# Designing a minibinder for a cyanobacterial carrier domain

The target is a carrier domain-containing protein from Cyanophyceae, and the sequence here may be just one domain of it. The site is a mostly helical patch with adjoining loop residues, mixing hydrophobic, small polar and acidic side chains.

Target sequence: MTQLFEDNKSSEQSEQFTALKISTWLVSYMSDLLEIEPDEVDVETTFARFGLDSSAAVILTGDLGTWLGKEIEPTVMYDYPTIAKLAEYVAEES

Starting minibinder, 75 residues: NPPLSPAELREEMKEAFRDLYDIVAAFRQAESPREVERVFRSFDEAMEKYRHNPEARDLIEELRERLEAELARRQ

The predicted pose of the binder on its target:
Amino acid sequence: MTQLFEDNKSSEQSEQFTALKISTWLVSYMSDLLEIEPDEVDVETTFARFGLDSSAAVILTGDLGTWLGKEIEPTVMYDYPTIAKLAEYVAEES
Amino acid sequence: NPPLSPAELREEMKEAFRDLYDIVAAFRQAESPREVERVFRSFDEAMEKYRHNPEARDLIEELRERLEAELARRQ
Repeated sequence: MTQLFEDNKSSEQSEQFTALKISTWLVSYMSDLLEIEPDEVDVETTFARFGLDSSAAVILTGDLGTWLGKEIEPTVMYDYPTIAKLAEYVAEES
Repeated sequence: NPPLSPAELREEMKEAFRDLYDIVAAFRQAESPREVERVFRSFDEAMEKYRHNPEARDLIEELRERLEAELARRQ
């Protein structure tokens, strides 16, 4: 899976995880996963509508937690099923 | 035992999601063949736990296949 860049200071710099930064990471992640251009990734389309299968969702949630440097609730995508909603939620929890 | 309601099935799928998230985390941290073996035994345990839930079984099988492919790429 694609990682945008290493950030070994993420826990001390949690303020750097804005909704925009998280949305950008998710757009890049979905672009790589679906093999489409980033500008074709609509942040308001549900992950299910993109065709993200459940096993890929488990992997994405783990990759997101690794990038953030913290555990996130694994079922978060059930409650926040679009890039925009997920990014806003995760930014608020940081 | 009576079949699960739609709400109960959704909650069971969330539980399966959590169990599999932990298995994937363990796979990423596994450094020895023994640790890898324990990861794949955890899939067997999950399959038994959710044996009566076809959606959970499908998820477990799909995820196991993904990790087996990843393991093969490391070798």

Every structure and binding effect described here is computed, and none is measured. Each design edits the parent sequence, meaning the best binder so far. Edited residues always belong to the binder.

## 1. Phe17→Met

Q: Phe17, in binder helix 1, rests against target Ala57, Val58, Pro74 and Tyr78. Is Phe17→Met predicted to improve on the starting binder?

A: Yes, an improvement is predicted, and the edit is kept. Methionine trades target Ala57 for Thr75 and retains the other contacts. Its flexible chain may fit this hydrophobic patch better than a rigid ring.

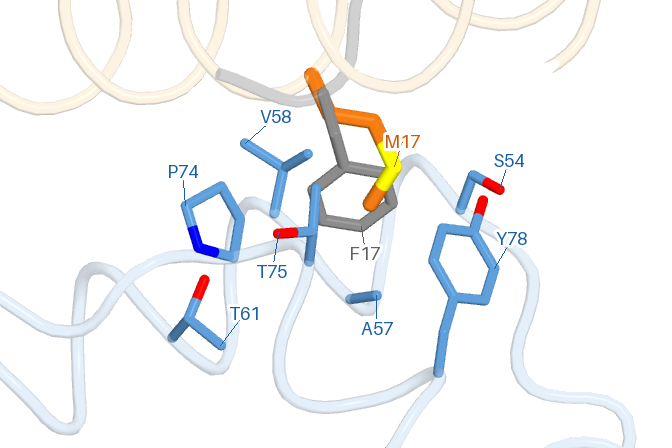
Phe17→Met, with the old side chain gray, the new one orange, and target residues including Val58, Pro74, Thr75 and Tyr78 blue. The close-ups each come from a single predicted structure, whose polar contacts are dashed; the description keeps to bonds found in a majority of the models.

## 2. Leu59→Ala

Q: Leu59, in binder helix 3, touches target Ser54 and Ser55. Is Leu59→Ala expected to increase affinity?

A: Yes, an increase is expected, and the edit carries forward. Alanine touches only Ser55, but binder Leu20 now reaches target Val58, and binder Glu55 hydrogen-bonds to target Ser54. Less bulk probably lets the helices settle closer.

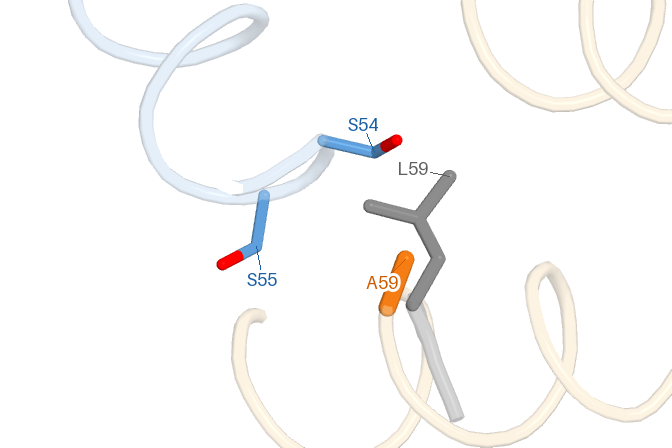
Leu59→Ala beside target Ser54 and Ser55.

## 3. Glu62→Tyr

Q: Glu62, in helix 3, hydrogen-bonds to target Ser55 but lies near the target's similarly charged Asp53. Does Glu62→Tyr make a stronger binder?

A: No, it is modelled as equivalent, so the parent sequence stays. Tyrosine leans on Ser55, while binder Arg28 gains contact with target Gly62 and binder Val24 loses target Ile59. Relief from repulsion may be offset by the lost hydrogen bond.

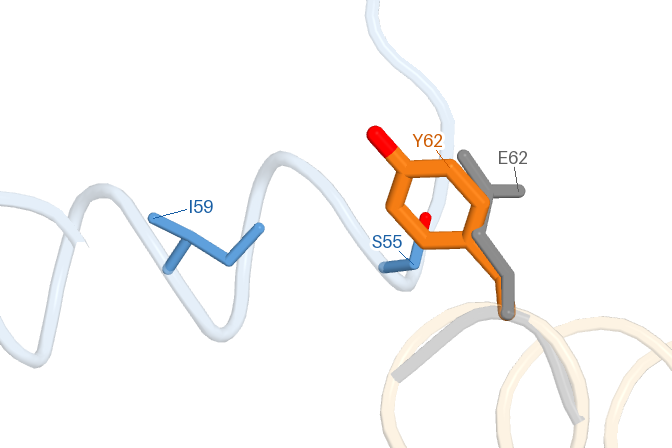
Glu62→Tyr near target Ser55 and Ile59, with the old binder overlaid on the new pose.

## 4. Tyr21→Arg

Q: Tyr21, in helix 1, nestles among target Thr61, Gly62, Ile72 and Pro74, hydrogen-bonding to the Ile72 backbone. Is binding increased, decreased or unchanged by Tyr21→Arg?

A: Predicted binding is greatly decreased, and the edit is dropped. Arginine forms a salt bridge with target Glu73 but keeps only Pro74 of the old partners, and helix 3 loses contacts with target Ser54 and Ser55. A charge pair apparently cannot replace the ring's fit.

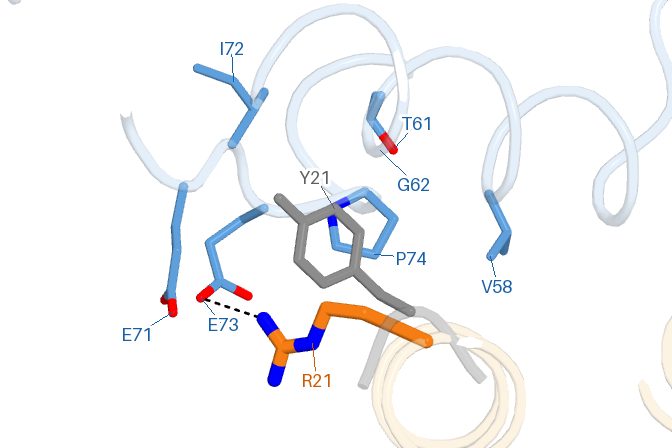
Tyr21→Arg among target Thr61, Gly62, Ile72, Glu73 and Pro74.

## 5. Lys14→Leu, Met17→Asn, Ala59→Val, Glu62→His

Q: In helix 1, Lys14 touches target Thr75 and Tyr78, and Met17 covers the target's Val58 patch. Binder Ala59 and Glu62 meet target Ser55. With all four edited, does the design bind more tightly?

A: No, predicted binding is far weaker, and the edits are discarded. No reliable bound arrangement emerges. Polar asparagine may suit the hydrophobic patch poorly, and valine may restore crowding, but neither effect is isolated.

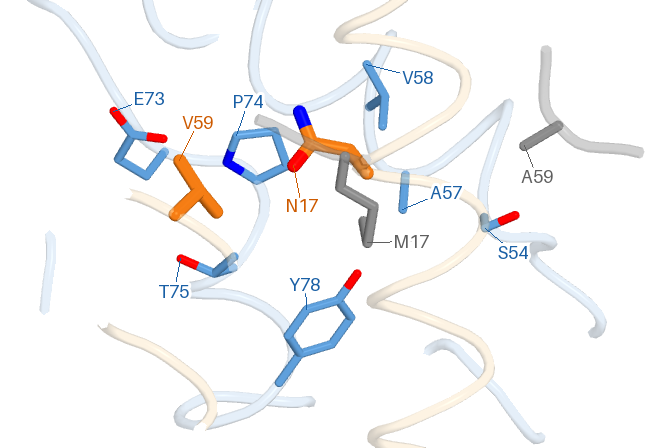
Met17→Asn and Ala59→Val with target Ser54, Val58, Pro74 and Tyr78.

## 6. Arg28→Met, Ala59→Ile, Glu62→Gln, Leu63→Arg

Q: Arg28, in helix 1, forms a salt bridge with target Asp63. In helix 3, Ala59 and Glu62 meet target Ser55, and Leu63 touches target Ser55, Val58 and Ile59. Do these edits favour or disfavour binding?

A: They strongly disfavour it in the prediction and are not kept. The binder docks differently, with Met28 on target Tyr78, Ile59 on target Glu73, and Gln62 lacking a lasting partner. Binder Arg63 engages target Glu73, Thr75 and Asp79. Losing a salt bridge while charging a hydrophobic contact may undo the original fit.

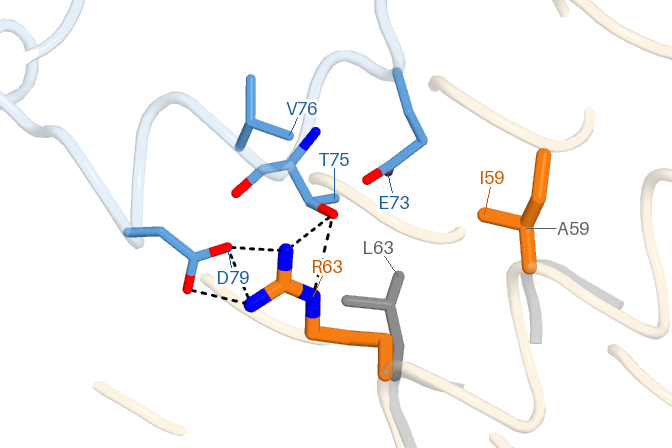
Leu63→Arg and Ala59→Ile near target Glu73, Thr75 and Asp79, with the old binder overlaid on the new pose.

## 7. Met13→Val, Met17→Ser, Tyr21→Trp, Leu63→Met

Q: Met13, in helix 1, grazes target Ser54 and Tyr78, while binder Met17, Tyr21 and Leu63 together cover the surface around target Val58 and Pro74. Does editing all four improve on the parent sequence?

A: No, it is a large predicted step backward, and the parent sequence stands. The binder cannot be placed with confidence. Serine may leave a gap and tryptophan may crowd its neighbours, though the causes cannot be separated.

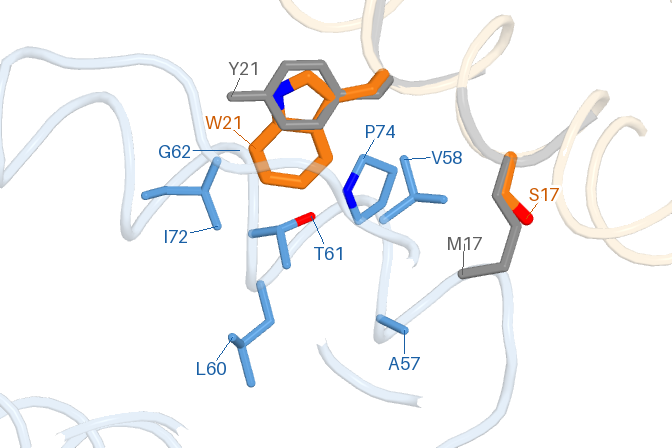
Tyr21→Trp and Met17→Ser, overlaid on the earlier pose, near target Val58, Thr61, Ile72 and Pro74.

## 8. Arg28→Ala

Q: Binder Arg28 pairs with target Asp63. Is Arg28→Ala alone expected to increase affinity?

A: No, a large decrease is expected, so arginine stays. Alanine makes no lasting contact, which suggests that the salt bridge anchors this end of helix 1.

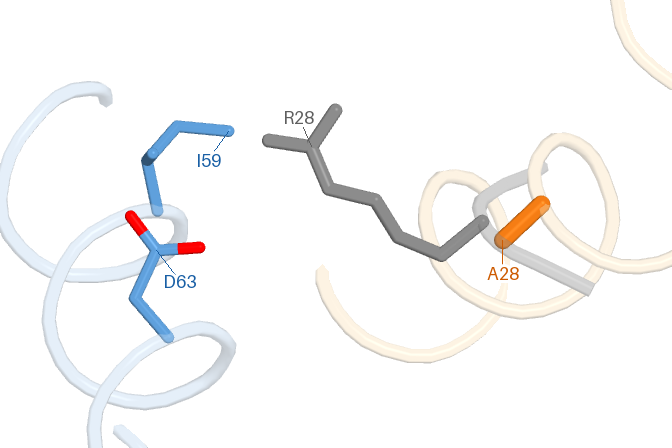
Arg28→Ala near target Ile59 and Asp63.

## 9. Gln29→His, Pro54→Glu, Glu62→Lys, Arg66→Tyr

Q: Gln29 in helix 1 and Pro54 in helix 3 have no regular target partners. Binder Glu62 sits by target Asp53 and Ser55, and Arg66, further along helix 3, touches target Ile59. Do these edits make a stronger binder?

A: Yes, it is predicted to be stronger, and all four enter the parent sequence. Lys62 forms a salt bridge with target Asp53 and touches Ser55, Tyr66 rests on target Ile59, and His29 and Glu54 remain unengaged. Binder Asp58 now lies near target Asp53, and binder Val24 loses target Ile59. Turning repulsion into attraction at position 62 is a plausible reason, but no edit can be credited alone.

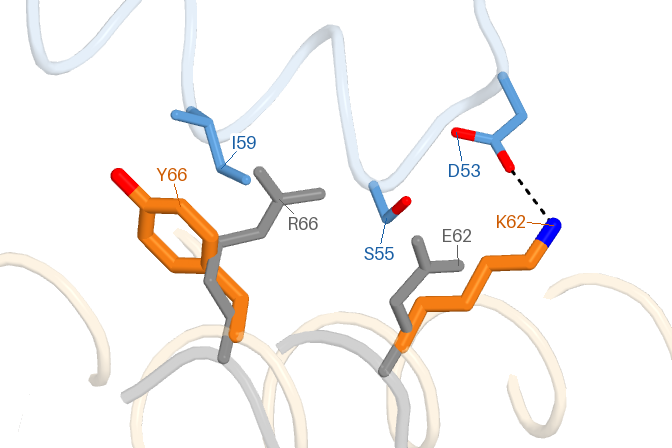
Glu62→Lys and Arg66→Tyr with target Asp53, Ser55 and Ile59.

## 10. Arg10→Trp

Q: Arg10, in helix 1, only brushes target Tyr78. Does Arg10→Trp increase binding, decrease it or leave it unchanged?

A: Computed binding is about unchanged, and the edit is not adopted. Tryptophan lies against Tyr78, but binder Lys14 loses that contact, so one may simply replace the other.

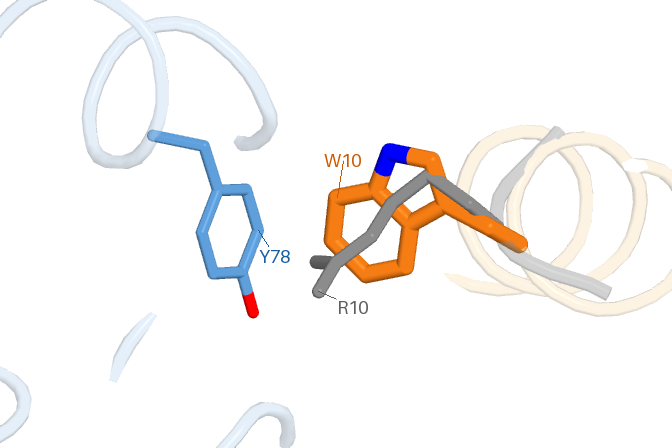
Arg10→Trp beside target Tyr78.

## 11. Arg28→Ala

Q: In the current parent sequence, Arg28 still pairs with target Asp63. Does Arg28→Ala give tighter binding in this setting?

A: No, predicted binding is weaker, and arginine stays. Alanine again has no partner, so the lost salt bridge is the likely cause. The penalty is clear, though smaller than in design 8.

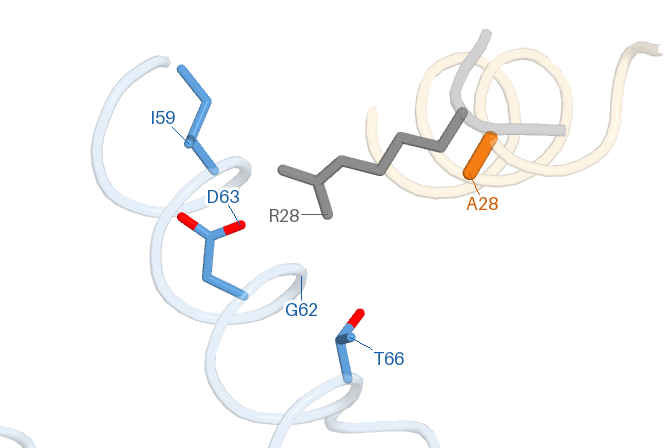
Arg28→Ala with target Ile59, Gly62, Asp63 and Thr66.

## 12. Arg10→Phe, Lys14→His, Tyr21→Met, Lys62→Gly

Q: Binder Arg10 and Lys14 lie by target Tyr78, Tyr21 hydrogen-bonds to target Ile72, and Lys62 pairs with target Asp53. Does this combination favour binding?

A: It is predicted to disfavour binding heavily and is set aside. There is no dependable complex to inspect. Methionine cannot supply tyrosine's hydrogen bond, nor glycine lysine's charge, so several losses may add up.

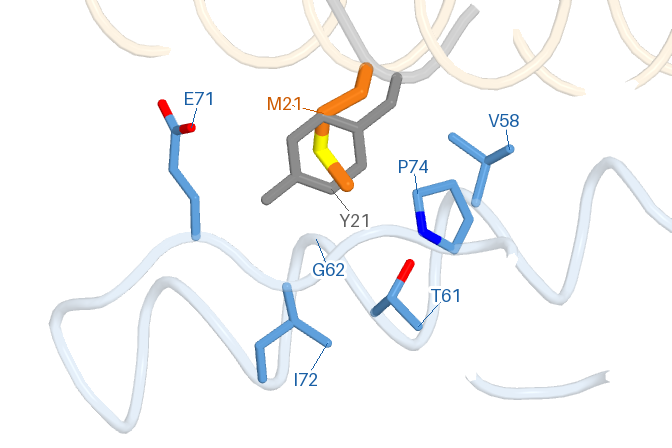
Tyr21→Met among target Thr61, Gly62, Ile72 and Pro74.

## 13. Tyr66→Ala

Q: Binder Tyr66 rests on target Ile59. Is Tyr66→Ala an improvement over the parent sequence?

A: No, it is predicted to be on par, and tyrosine remains. Alanine gives up the contact, which therefore seems to contribute little.

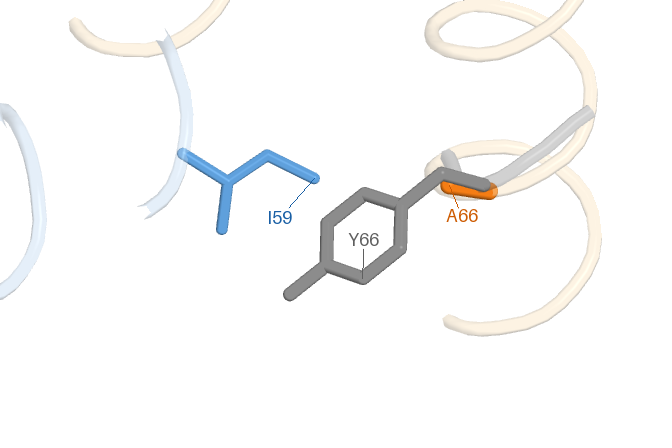
Tyr66→Ala beside target Ile59.

## 14. Lys14→Arg

Q: Binder Lys14 lies along target Thr75 and Tyr78. Is Lys14→Arg expected to raise affinity?

A: No, essentially no change is expected, and lysine stays. Arginine keeps those contacts and adds a salt bridge with target Asp79. The attraction may only just repay the cost of shedding water and fixing a flexible chain.

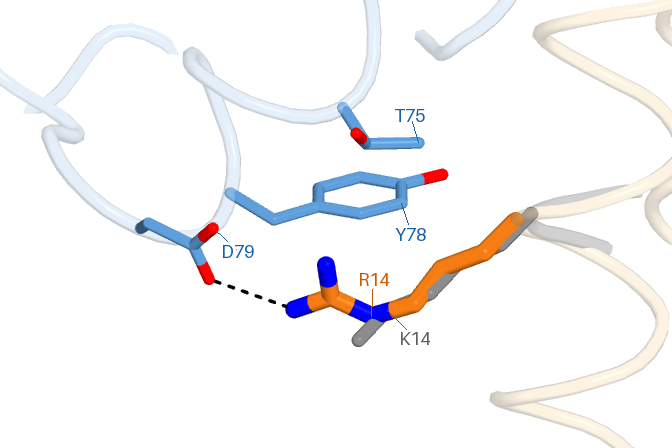
Lys14→Arg with target Thr75, Tyr78 and Asp79.

## 15. Glu55→Val

Q: Glu55, in binder helix 3, hydrogen-bonds to target Ser54. Is the Glu55→Val design a stronger binder?

A: No, it is modelled as much weaker and is dropped. Valine makes no persistent contact. The missing hydrogen bond probably matters, and valine's poorer fit in helices may add to the cost.

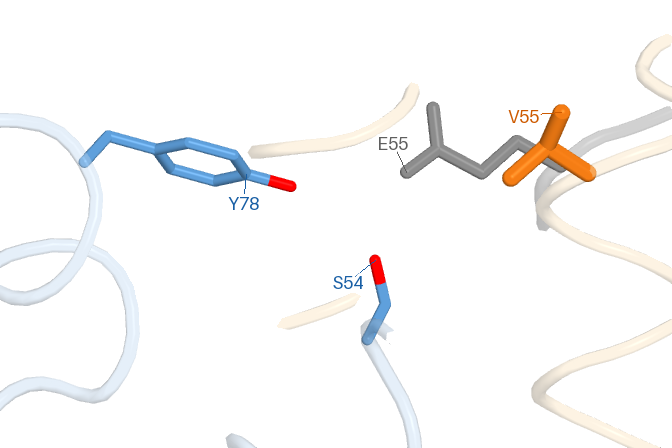
Glu55→Val near target Ser54 and Tyr78.

## 16. Tyr66→Met

Q: The ring of binder Tyr66 touches target Ile59. With Tyr66→Met, is binding increased, decreased or unchanged?

A: It is about unchanged in the prediction, so the parent sequence stands. Methionine keeps the contact, and binder Val24 also reaches Ile59 again. As with alanine, the position appears tolerant.

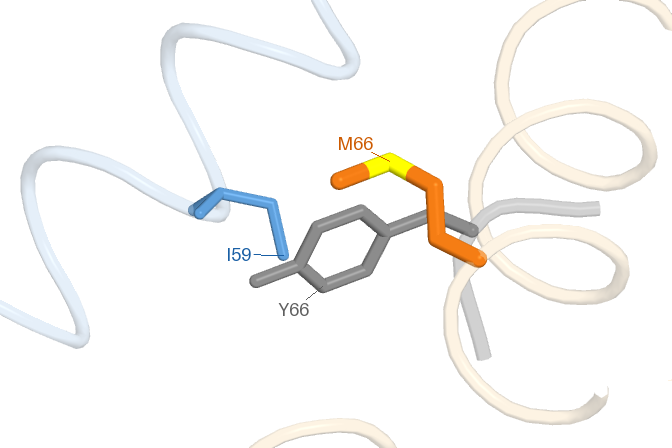
Tyr66→Met beside target Ile59.

## 17. Arg34→Gly

Q: Arg34, in binder helix 2, has no consistent contact with the target. Does the Arg34→Gly design bind more tightly?

A: No, predicted binding is essentially unchanged, and the edit is not kept. Glycine finds no partner either, and any loosening of the helix seems unimportant to the interface.

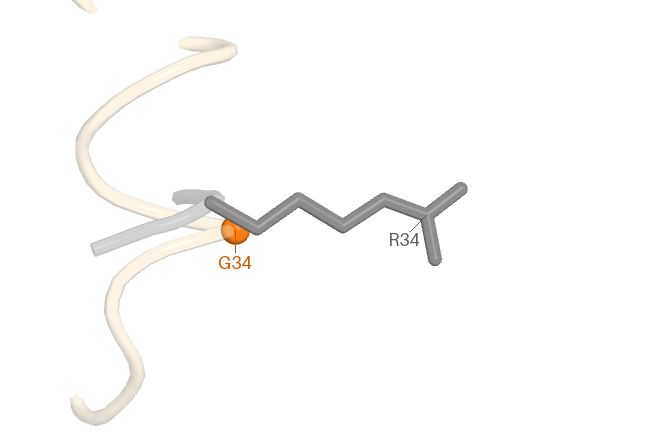
Arg34→Gly, with no target residue near enough to draw.

## 18. Leu20→Asp, Tyr21→Phe, Glu55→Leu, Lys62→Gln

Q: In helix 1, Leu20 touches target Val58 and Tyr21 hydrogen-bonds to target Ile72. In helix 3, Glu55 and Lys62 engage target Ser54 and Asp53, respectively. Do these edits favour or disfavour binding?

A: They sharply disfavour predicted binding and are discarded. Asp20 only skims target Val58, Phe21 keeps most ring contacts but loses target Ile72, and Leu55 has no stable partner. Gln62 replaces the salt bridge with hydrogen bonds to target Asp53 and Ser55. Design 15 suggests that losing Glu55 contributes, but the others may too.

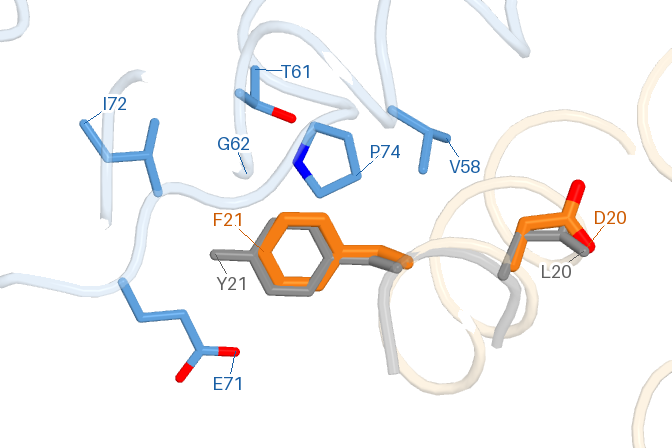
Tyr21→Phe and Leu20→Asp with target Val58, Thr61, Ile72 and Pro74.

## 19. Arg34→Glu

Q: Binder Arg34 does not engage the target. Does reversing its charge with Arg34→Glu improve on the parent sequence?

A: No, the two are predicted to be on par, and arginine remains. Glutamate is also unengaged, probably too far from the target for its charge to matter.

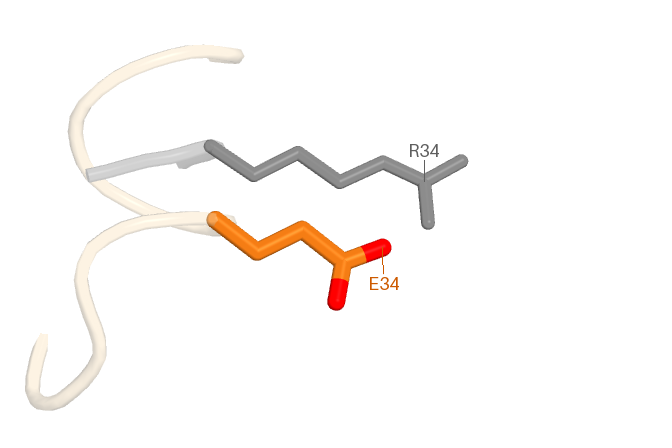
Arg34→Glu, with no target residue close enough to show.

## What this target wants

The best overall is design 9, predicted to bind far better than the start through a confidently modelled interface. It carries Phe17→Met, Gln29→His, Pro54→Glu, Leu59→Ala, Glu62→Lys and Arg66→Tyr.

Final sequence: NPPLSPAELREEMKEAMRDLYDIVAAFRHAESPREVERVFRSFDEAMEKYRHNEEARDAIEKLREYLEAELARRQ

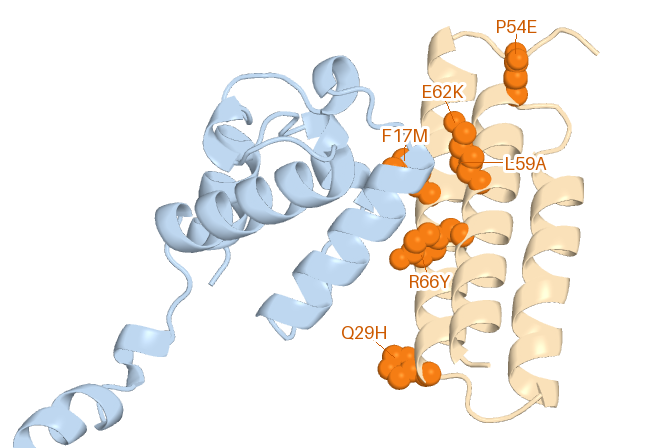
The final complex, with the target pale blue, the binder pale orange, and side chains that differ from the start as orange spheres.

The predictions favour a hydrophobic centre built from binder helices 1 and 3. Flexible Met17 joins Leu20 and Leu63 around target Val58, although the leucines are never edited alone. Binder position 21 suits tyrosine, whose ring packs closely while its hydroxyl can reach the backbone of target Ile72. At binder position 59, small alanine is preferred to leucine.

Around that centre, they favour matched polar partners: binder Arg28 for target Asp63, binder Glu55 for target Ser54 and, less certainly, binder Lys62 for target Asp53. Binder positions 10, 14, 34 and 66 tolerate the single edits tried, and added contacts there bring no predicted gain.

The predictions argue against removing the binder's Tyr21, Arg28 or Glu55, or restoring bulk at position 59. On the weaker evidence of combined edits, they also discourage polar or charged side chains at binder positions 17, 20 and 63.